# Mutating a minibinder against a bacterial PqqD family protein

The starting design was a 67-residue minibinder that lay against a bacterial PqqD family protein using two helices and the loop between them. All structures and binding outcomes here came from computation, not measurement.

Target sequence: MKKTEKRFMIKDSGLIVDLVTGKNFTVNSTGMVIFRDFIEGLEPSEILEAVCNEFGVDSETARRDMDEFLLDLKVMGIDEL

Starting binder: NLNINPDNEEEVYEMGLLVAREIERRERRSPYGFVEISDVEAALLLYLEAEDEEDREAIRRFLRAQQ

The predicted pose of the binder on its target:
């Protein structure tokens, strides 16, 4: 069974279309990692680890930035999966 | 009110390229590159990446309806 990816059209270019709300946004490669992990239901600590490993940012900075991104998603109506 | 002919495939594609450049100019300096975009902007970006003519035709129909 496809998870929440059927709600979203996700292009490697960074384009994300929410087929449920009709809203659209773009993200960079870091944002795409967070987004894909988020919609797959990974815990915040697991997402944070993946971001820190791939992009070399310290965990406190990554956590704050991740919280901001998740808030942006909530504003877009992506607050439950 | 777009000054674009949705039946002109080159015009649609070129507008998609312009949208992509405009998004890169967006001043928002999010570490995640987050930029909310309109339905028309998203459709034009999808046109750049469409895999077959059926998808391109669907996008042109959507753009036509926005006029």
């Amino acid at each position: 069974m496809k998870k929440t990816e059927k709600r979203f059209m996700i292009k490697d270019s960074g384009l994300i279309v929410d087929l449920v709300t009709g809203k659209n946004f773009t993200v960079n490669s870091t944002g795409m990692v967070i987004f894909r992990d988020f919609i797959e239901g990974l815990e915040p600590s697991e997402i944070l680890e993946a971001v820190c490993n791939e992009f070399g940012v310290d965990s406190e900075t990554a956590r704050r930035d991740m919280d901001e991104f998740l808030l942006d998603l909530k504003v877009m109506g992506i607050d439950e999966l | 009110n777009l000054n674009i002919n949705p039946d002109n495939e080159e015009e649609v594609y070129e507008m998609g390229l312009l949208v992509a450049r405009e998004i890169e100019r967006r001043e928002r300096r999010s570490p995640y590159g987050f930029v909310e975009i309109s339905d028309v902007e998203a459709a034009l970006l999808l046109y750049l990446e469409a895999e077959d003519e059926e998808d391109r035709e669907a996008i042109r129909r959507f753009l036509r309806a926005q006029q």

The binder's loop ran along the target like an extra strand, with Tyr32, Val35 and Ile37 making backbone hydrogen bonds to target Asn28, Thr26 and Asn24, respectively. Binder Tyr32 and Phe34 reached onto the target's helices. The binder's first helix touched target Thr26, while its second covered target Met9, Lys11 and Leu15.

Each candidate below was a binder mutation compared with the parent sequence, meaning the best design at that point.

## 1. Pro31Gln

If tested, Pro31Gln would be expected to come out level with the parent sequence. Both loop residues rested against target Asp65 and hydrogen-bonded to target Asn28 through their backbone, so the proline ring appeared dispensable. The parent kept proline.

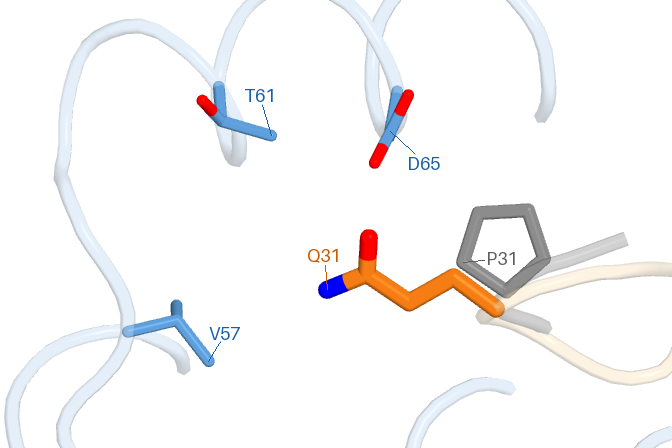
Pro31Gln near target Val57, Thr61 and Asp65, with the old side chain gray, the new one orange and target residues blue. Only one of the repeated predictions is pictured each time, with dashes for its possible hydrogen bonds; a bond that most other predictions lack is treated as absent in the text.

## 2. Leu46Ile

Under Leu46Ile, predicted affinity did not move appreciably. This second-helix position still touched target Met9 and Leu15, although both it and binder Glu49 stopped packing against target Lys11. The hydrophobic contacts seemed to matter more than those with the lysine. Leucine stayed.

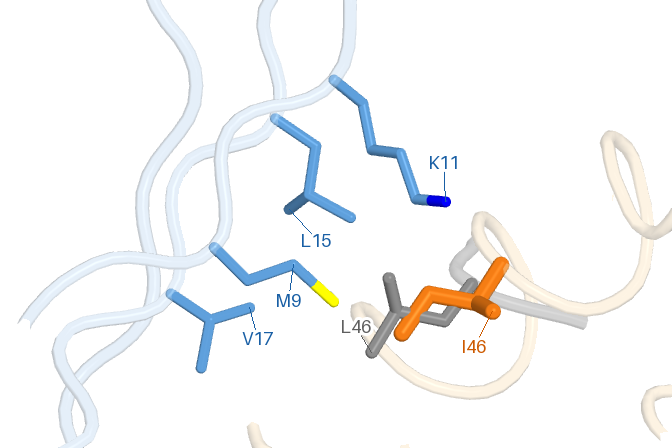
Leu46Ile beside target Met9, Lys11, Leu15 and Val17.

## 3. Asp39Val

With Asp39Val, modelled binding stayed put. Aspartate in the second helix had hydrogen-bonded to target Asn24, which valine only grazed. That bond was probably worth little, as is common where water competes for the same groups. The mutation was not kept.

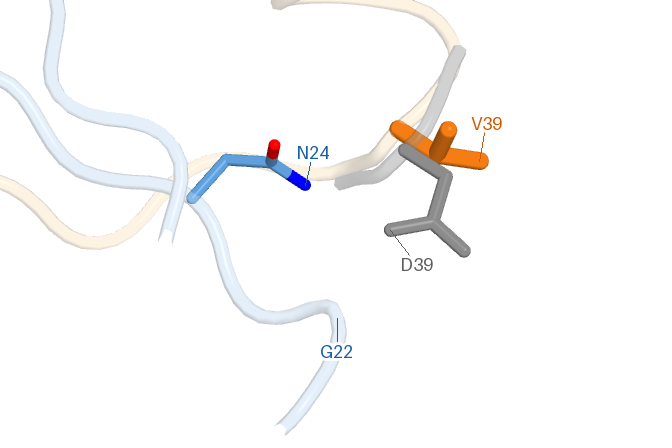
Asp39Val with target Gly22 and Asn24.

## 4. Gly33Gln

Gly33Gln was predicted to come out behind the parent sequence and was dropped. Like glycine, glutamine only brushed target Thr26, Val27 and Asn28, while binder Phe34 gained contact with target Leu73. The contacts did not explain the loss, but the loop may need a backbone shape that glycine adopts more easily.

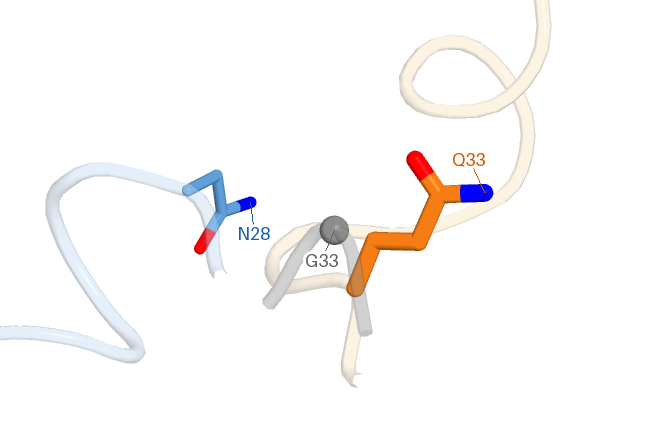
Gly33Gln next to target Asn28.

## 5. Asn1Gln

Under Asn1Gln, computed affinity was essentially unchanged. Neither amide made lasting contact with the target from the binder's N-terminus, so the extra length presumably had nothing to act on. Asparagine remained.

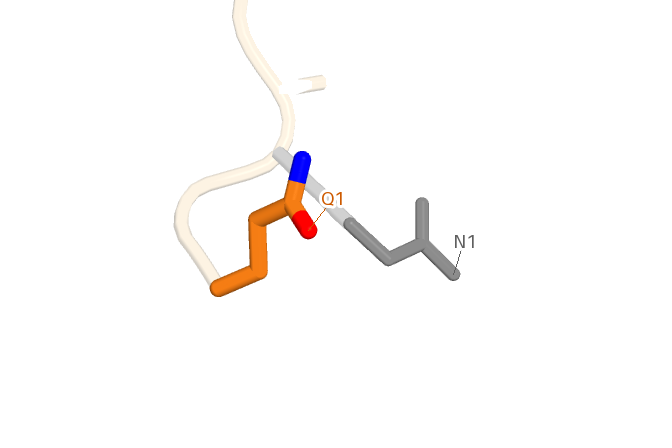
Asn1Gln with the old binder overlaid on the new pose and no target residue near enough to draw.

## 6. Glu36Asp

Predicted binding held steady with Glu36Asp. Both acidic loop residues leaned on target Met76, suggesting that side-chain reach mattered little at this spot. The parent sequence stayed as it was.

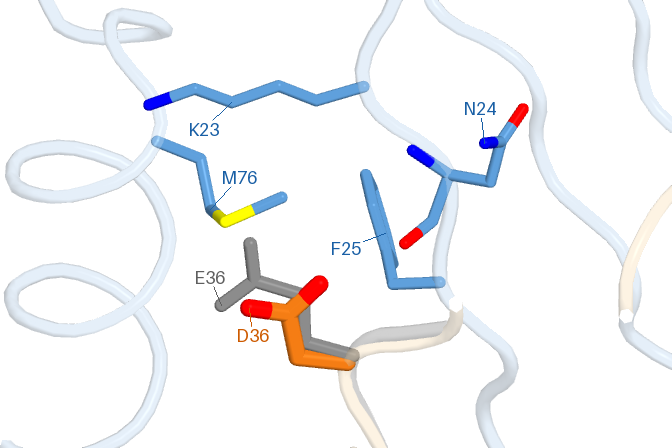
Glu36Asp near target Lys23, Asn24, Phe25 and Met76.

## 7. Pro31Tyr

In a test, Pro31Tyr would be expected to tie with the parent sequence. Tyrosine preserved proline's contacts with target Asn28 and Asp65 and also reached target Thr30 and Val57. Covering more surface brought no evident benefit, and the candidate was set aside.

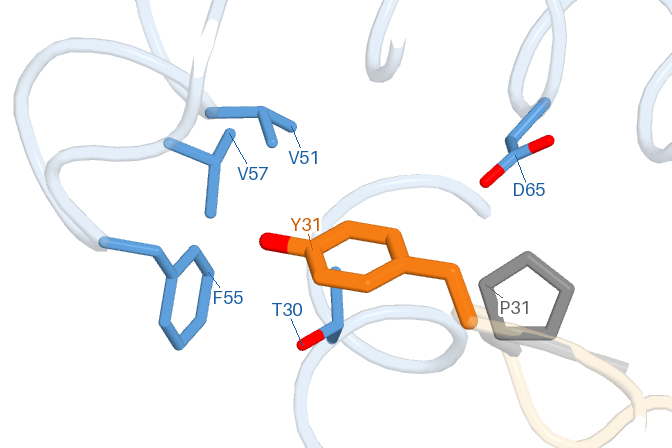
Pro31Tyr among target Thr30, Val51, Phe55, Val57 and Asp65.

## 8. Phe34Tyr

Under Phe34Tyr, modelled affinity stayed about the same. Either ring sat against target Phe25, Phe69, Asp72 and Met76, and elsewhere binder Glu27 gained a hydrogen bond to target Thr26. The added hydroxyl seemed tolerated in this setting, but it was not carried forward.

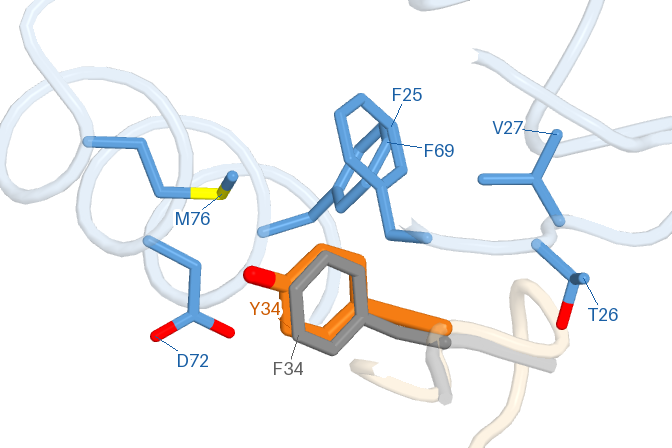
Phe34Tyr with target residues including Phe25, Phe69, Asp72 and Met76.

## 9. Gly33Ile

With Gly33Ile, predicted binding went down, so glycine stayed. Where glycine had hardly touched the target, isoleucine pressed against target Gly31, Asp65 and Phe69 and took over binder Tyr32's backbone bond to target Asn28. Binder Pro31 also lost its hold on target Asn28 and Asp65. The loop had apparently shifted register, making new contacts at its neighbors' expense.

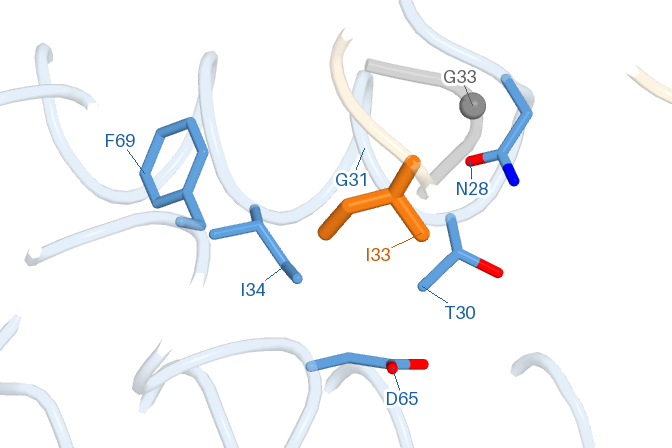
Gly33Ile near target Asn28, Thr30, Gly31, Ile34, Asp65 and Phe69.

## 10. Glu36Pro

Glu36Pro was predicted to come out ahead of the parent sequence and was carried forward. Proline touched target Met76 just as glutamate had, so the contacts alone gave no explanation. Sitting between binder Val35 and Ile37, it may have stiffened the backbone that pairs with the target's strand. A nonpolar ring might also suit methionine better than either acid did.

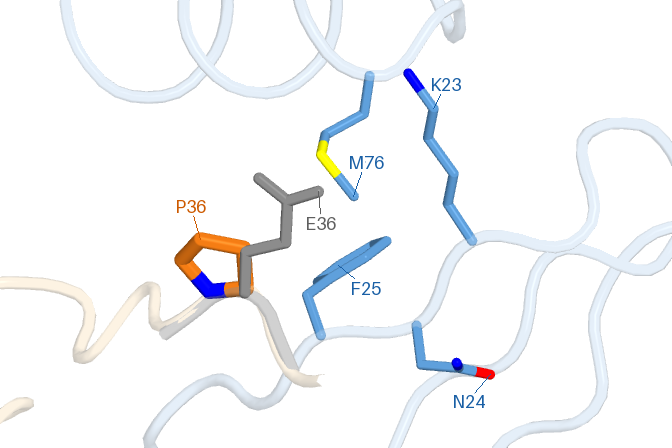
Glu36Pro beside target Lys23, Asn24, Phe25 and Met76.

## 11. Tyr32Met

Under Tyr32Met, computed affinity moved upward, and the mutation joined Glu36Pro in the parent sequence. Methionine kept the backbone bond to target Asn28 and the packing against target Thr30, Gly31, Ile34, Asp65 and Phe69. It gave up tyrosine's packing on target Met66 and hydrogen bonds to the backbone of target Ala62 and Met66. A flexible, nonpolar chain perhaps fitted between these helices more comfortably than a rigid ring with a polar tip.

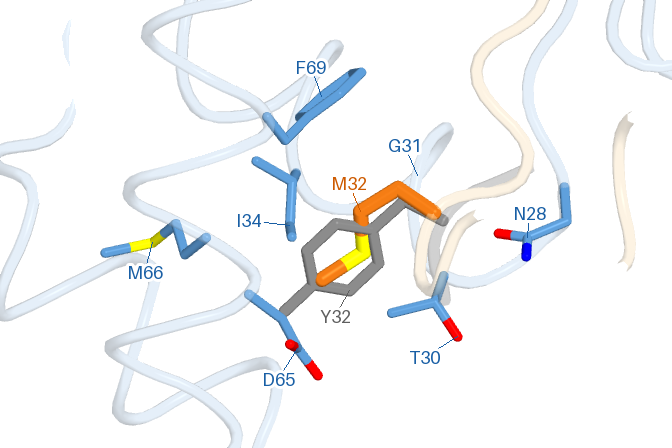
Tyr32Met among target Asn28, Thr30, Gly31, Ile34, Asp65, Met66 and Phe69.

## 12. Phe34Leu

Modelled binding fell with Phe34Leu, which was discarded. Leucine still met target Phe25, Phe69 and Asp72 but no longer reached target Met76. The smaller side chain probably filled this site less well, and it offered no aromatic face to the target's phenylalanines.

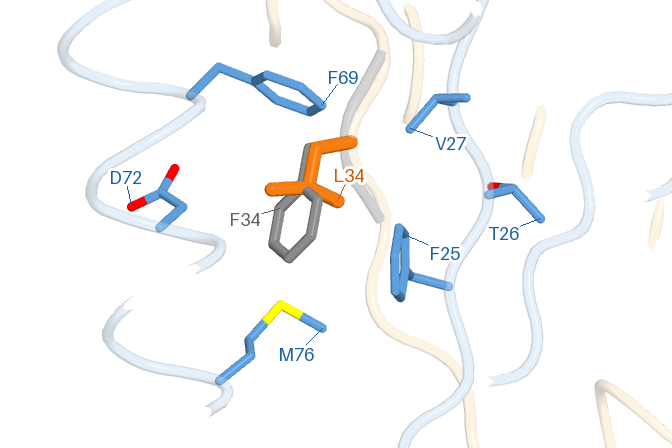
Phe34Leu with target residues including Phe25, Phe69, Asp72 and Met76.

## 13. Leu46Lys

If tested, Leu46Lys would be expected to trail the parent sequence. Lysine kept contact with target Met9 and Leu15 and lost target Lys11. Isoleucine had lost that contact without penalty in an earlier parent, so the likelier cause was a positive charge on a hydrophobic patch near the target's own lysine. Leucine was retained.

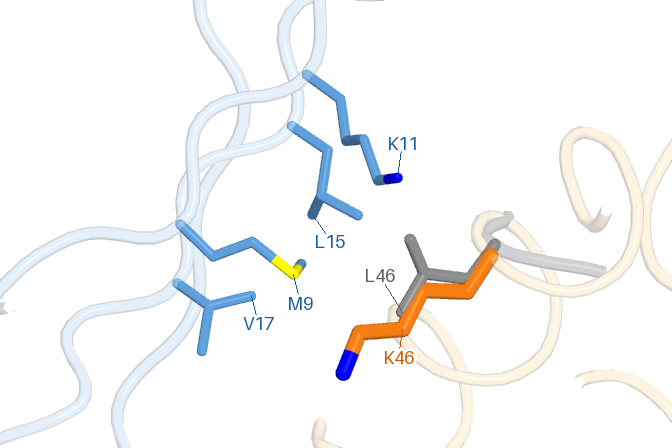
Leu46Lys beside target Met9, Lys11, Leu15 and Val17.

## 14. Phe34Tyr

Under Phe34Tyr, now on a parent carrying Tyr32Met + Glu36Pro, predicted affinity moved downward. The ring kept the same target partners, but binder Pro36 lost contact with target Met76. The revised loop may have had less freedom to accommodate a hydroxyl that had been neutral in candidate 8. Phenylalanine stayed.

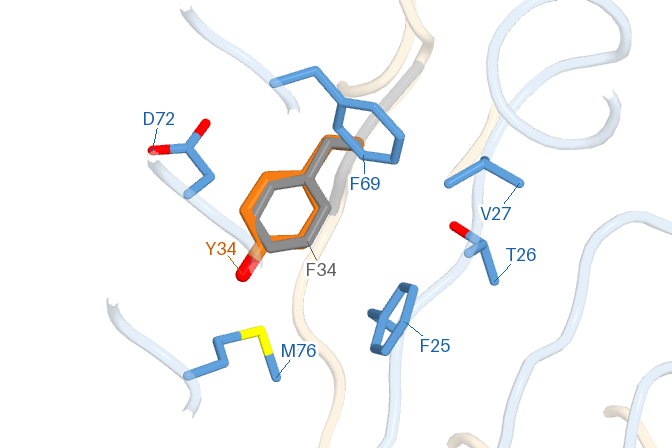
Phe34Tyr near target Phe25, Thr26, Val27, Phe69, Asp72 and Met76.

## 15. Glu27Gln

With Glu27Gln, computed binding went up, and this candidate became the parent sequence. Glutamate in the first helix had only skimmed target Thr26, Val27 and Asn28. Glutamine hydrogen-bonded to target Thr26 and the backbone of target Val27, while binder Ile37 gained packing against that threonine. An amide can donate hydrogen bonds where a carboxylate only accepts them, which plausibly suited this stretch better.

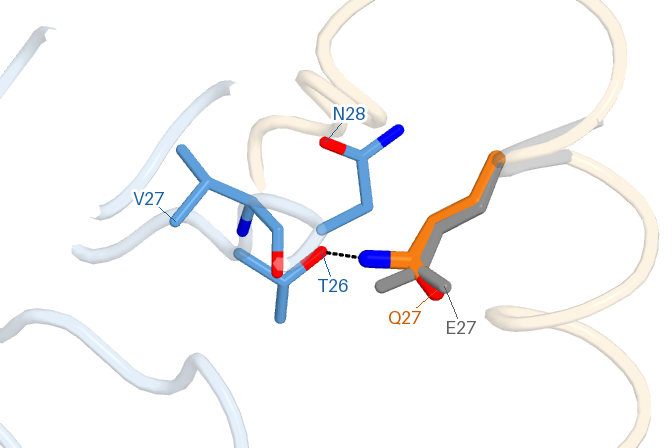
Glu27Gln alongside target Thr26, Val27 and Asn28.

## 16. Met32Leu

Met32Leu was predicted to finish level with the parent sequence. Leucine kept methionine's contacts apart from target Asp65, and the backbone of binder Gly33 gained a hydrogen bond to target Thr26. The site seemed to accept either medium-sized hydrophobic residue, and methionine remained.

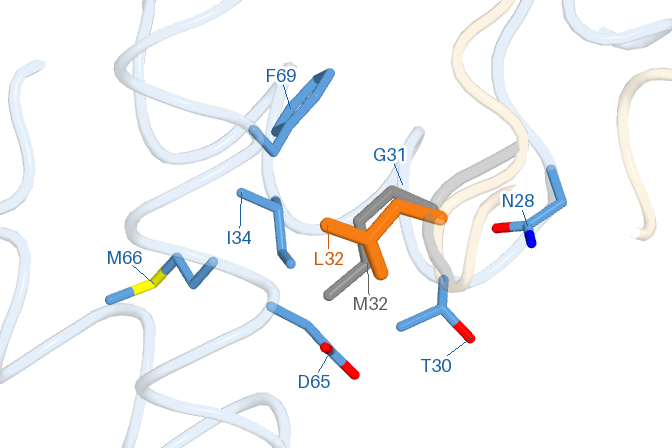
Met32Leu with target residues including Thr30, Gly31, Ile34, Asp65 and Phe69.

## 17. Gly33Asn

Under Gly33Asn, modelled affinity dropped sharply, and the mutation was rejected. Asparagine settled against target Asn28, replacing glycine's glancing contacts with target Thr26 through Asn28. So small a change did not account for so large a loss, again suggesting a backbone or space constraint.

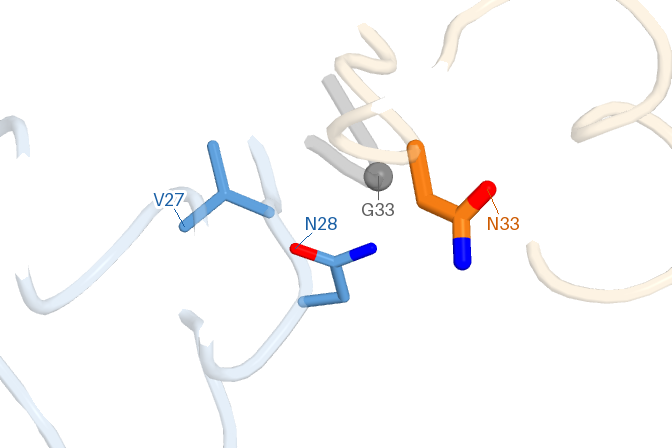
Gly33Asn next to target Val27 and Asn28.

## 18. Gly33Leu

Predicted binding went down steeply with Gly33Leu, so glycine was kept. Unlike glycine, leucine lay against target Thr30, Asp65 and Phe69, and it took binder Met32's backbone bond to target Asn28. Binder Met32 also lost target Gly31, and binder Pro31 lost target Asp65. As with isoleucine, the loop appeared to rearrange around a side chain it could not otherwise house.

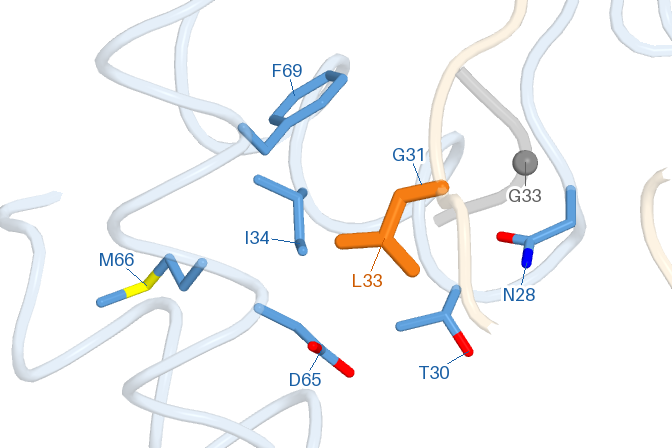
Gly33Leu among target Asn28, Thr30, Gly31, Ile34, Asp65, Met66 and Phe69.

## The final design and what this target wants

The best design carried Glu27Gln + Tyr32Met + Glu36Pro. It was predicted to bind far better than the start, with a confidently modelled interface.

Final binder: NLNINPDNEEEVYEMGLLVAREIERRQRRSPMGFVPISDVEAALLLYLEAEDEEDREAIRRFLRAQQ

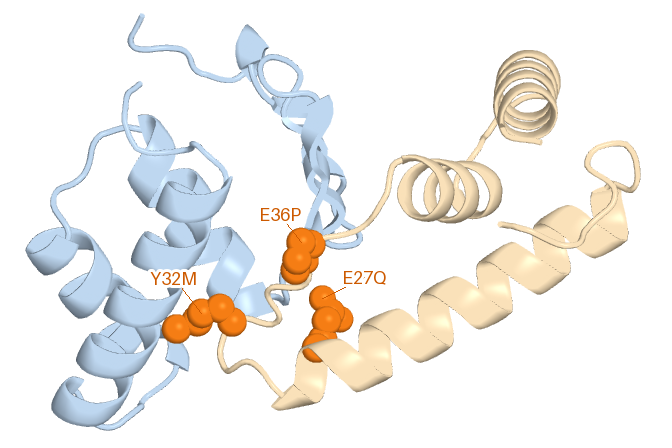
The final complex, with the target pale blue, the binder pale orange and the side chains from Glu27Gln + Tyr32Met + Glu36Pro as orange spheres.

The predictions favored a binder loop whose backbone paired with target Asn24, Thr26 and Asn28. Within that loop, they preferred methionine or leucine at position 32 against the target's helices, glycine at 33, phenylalanine at 34 beside target Phe25 and Phe69, and proline at 36 over target Met76. On the binder's helices, they favored glutamine at 27 for hydrogen bonding and a hydrophobic residue at 46 facing target Met9 and Leu15.

The substitutions tried at binder positions 1, 31 and 39 made little predicted difference. The changes to avoid, according to the models, were a side chain at 33, leucine at 34, tyrosine at 34 in the revised loop, and a positive charge at 46.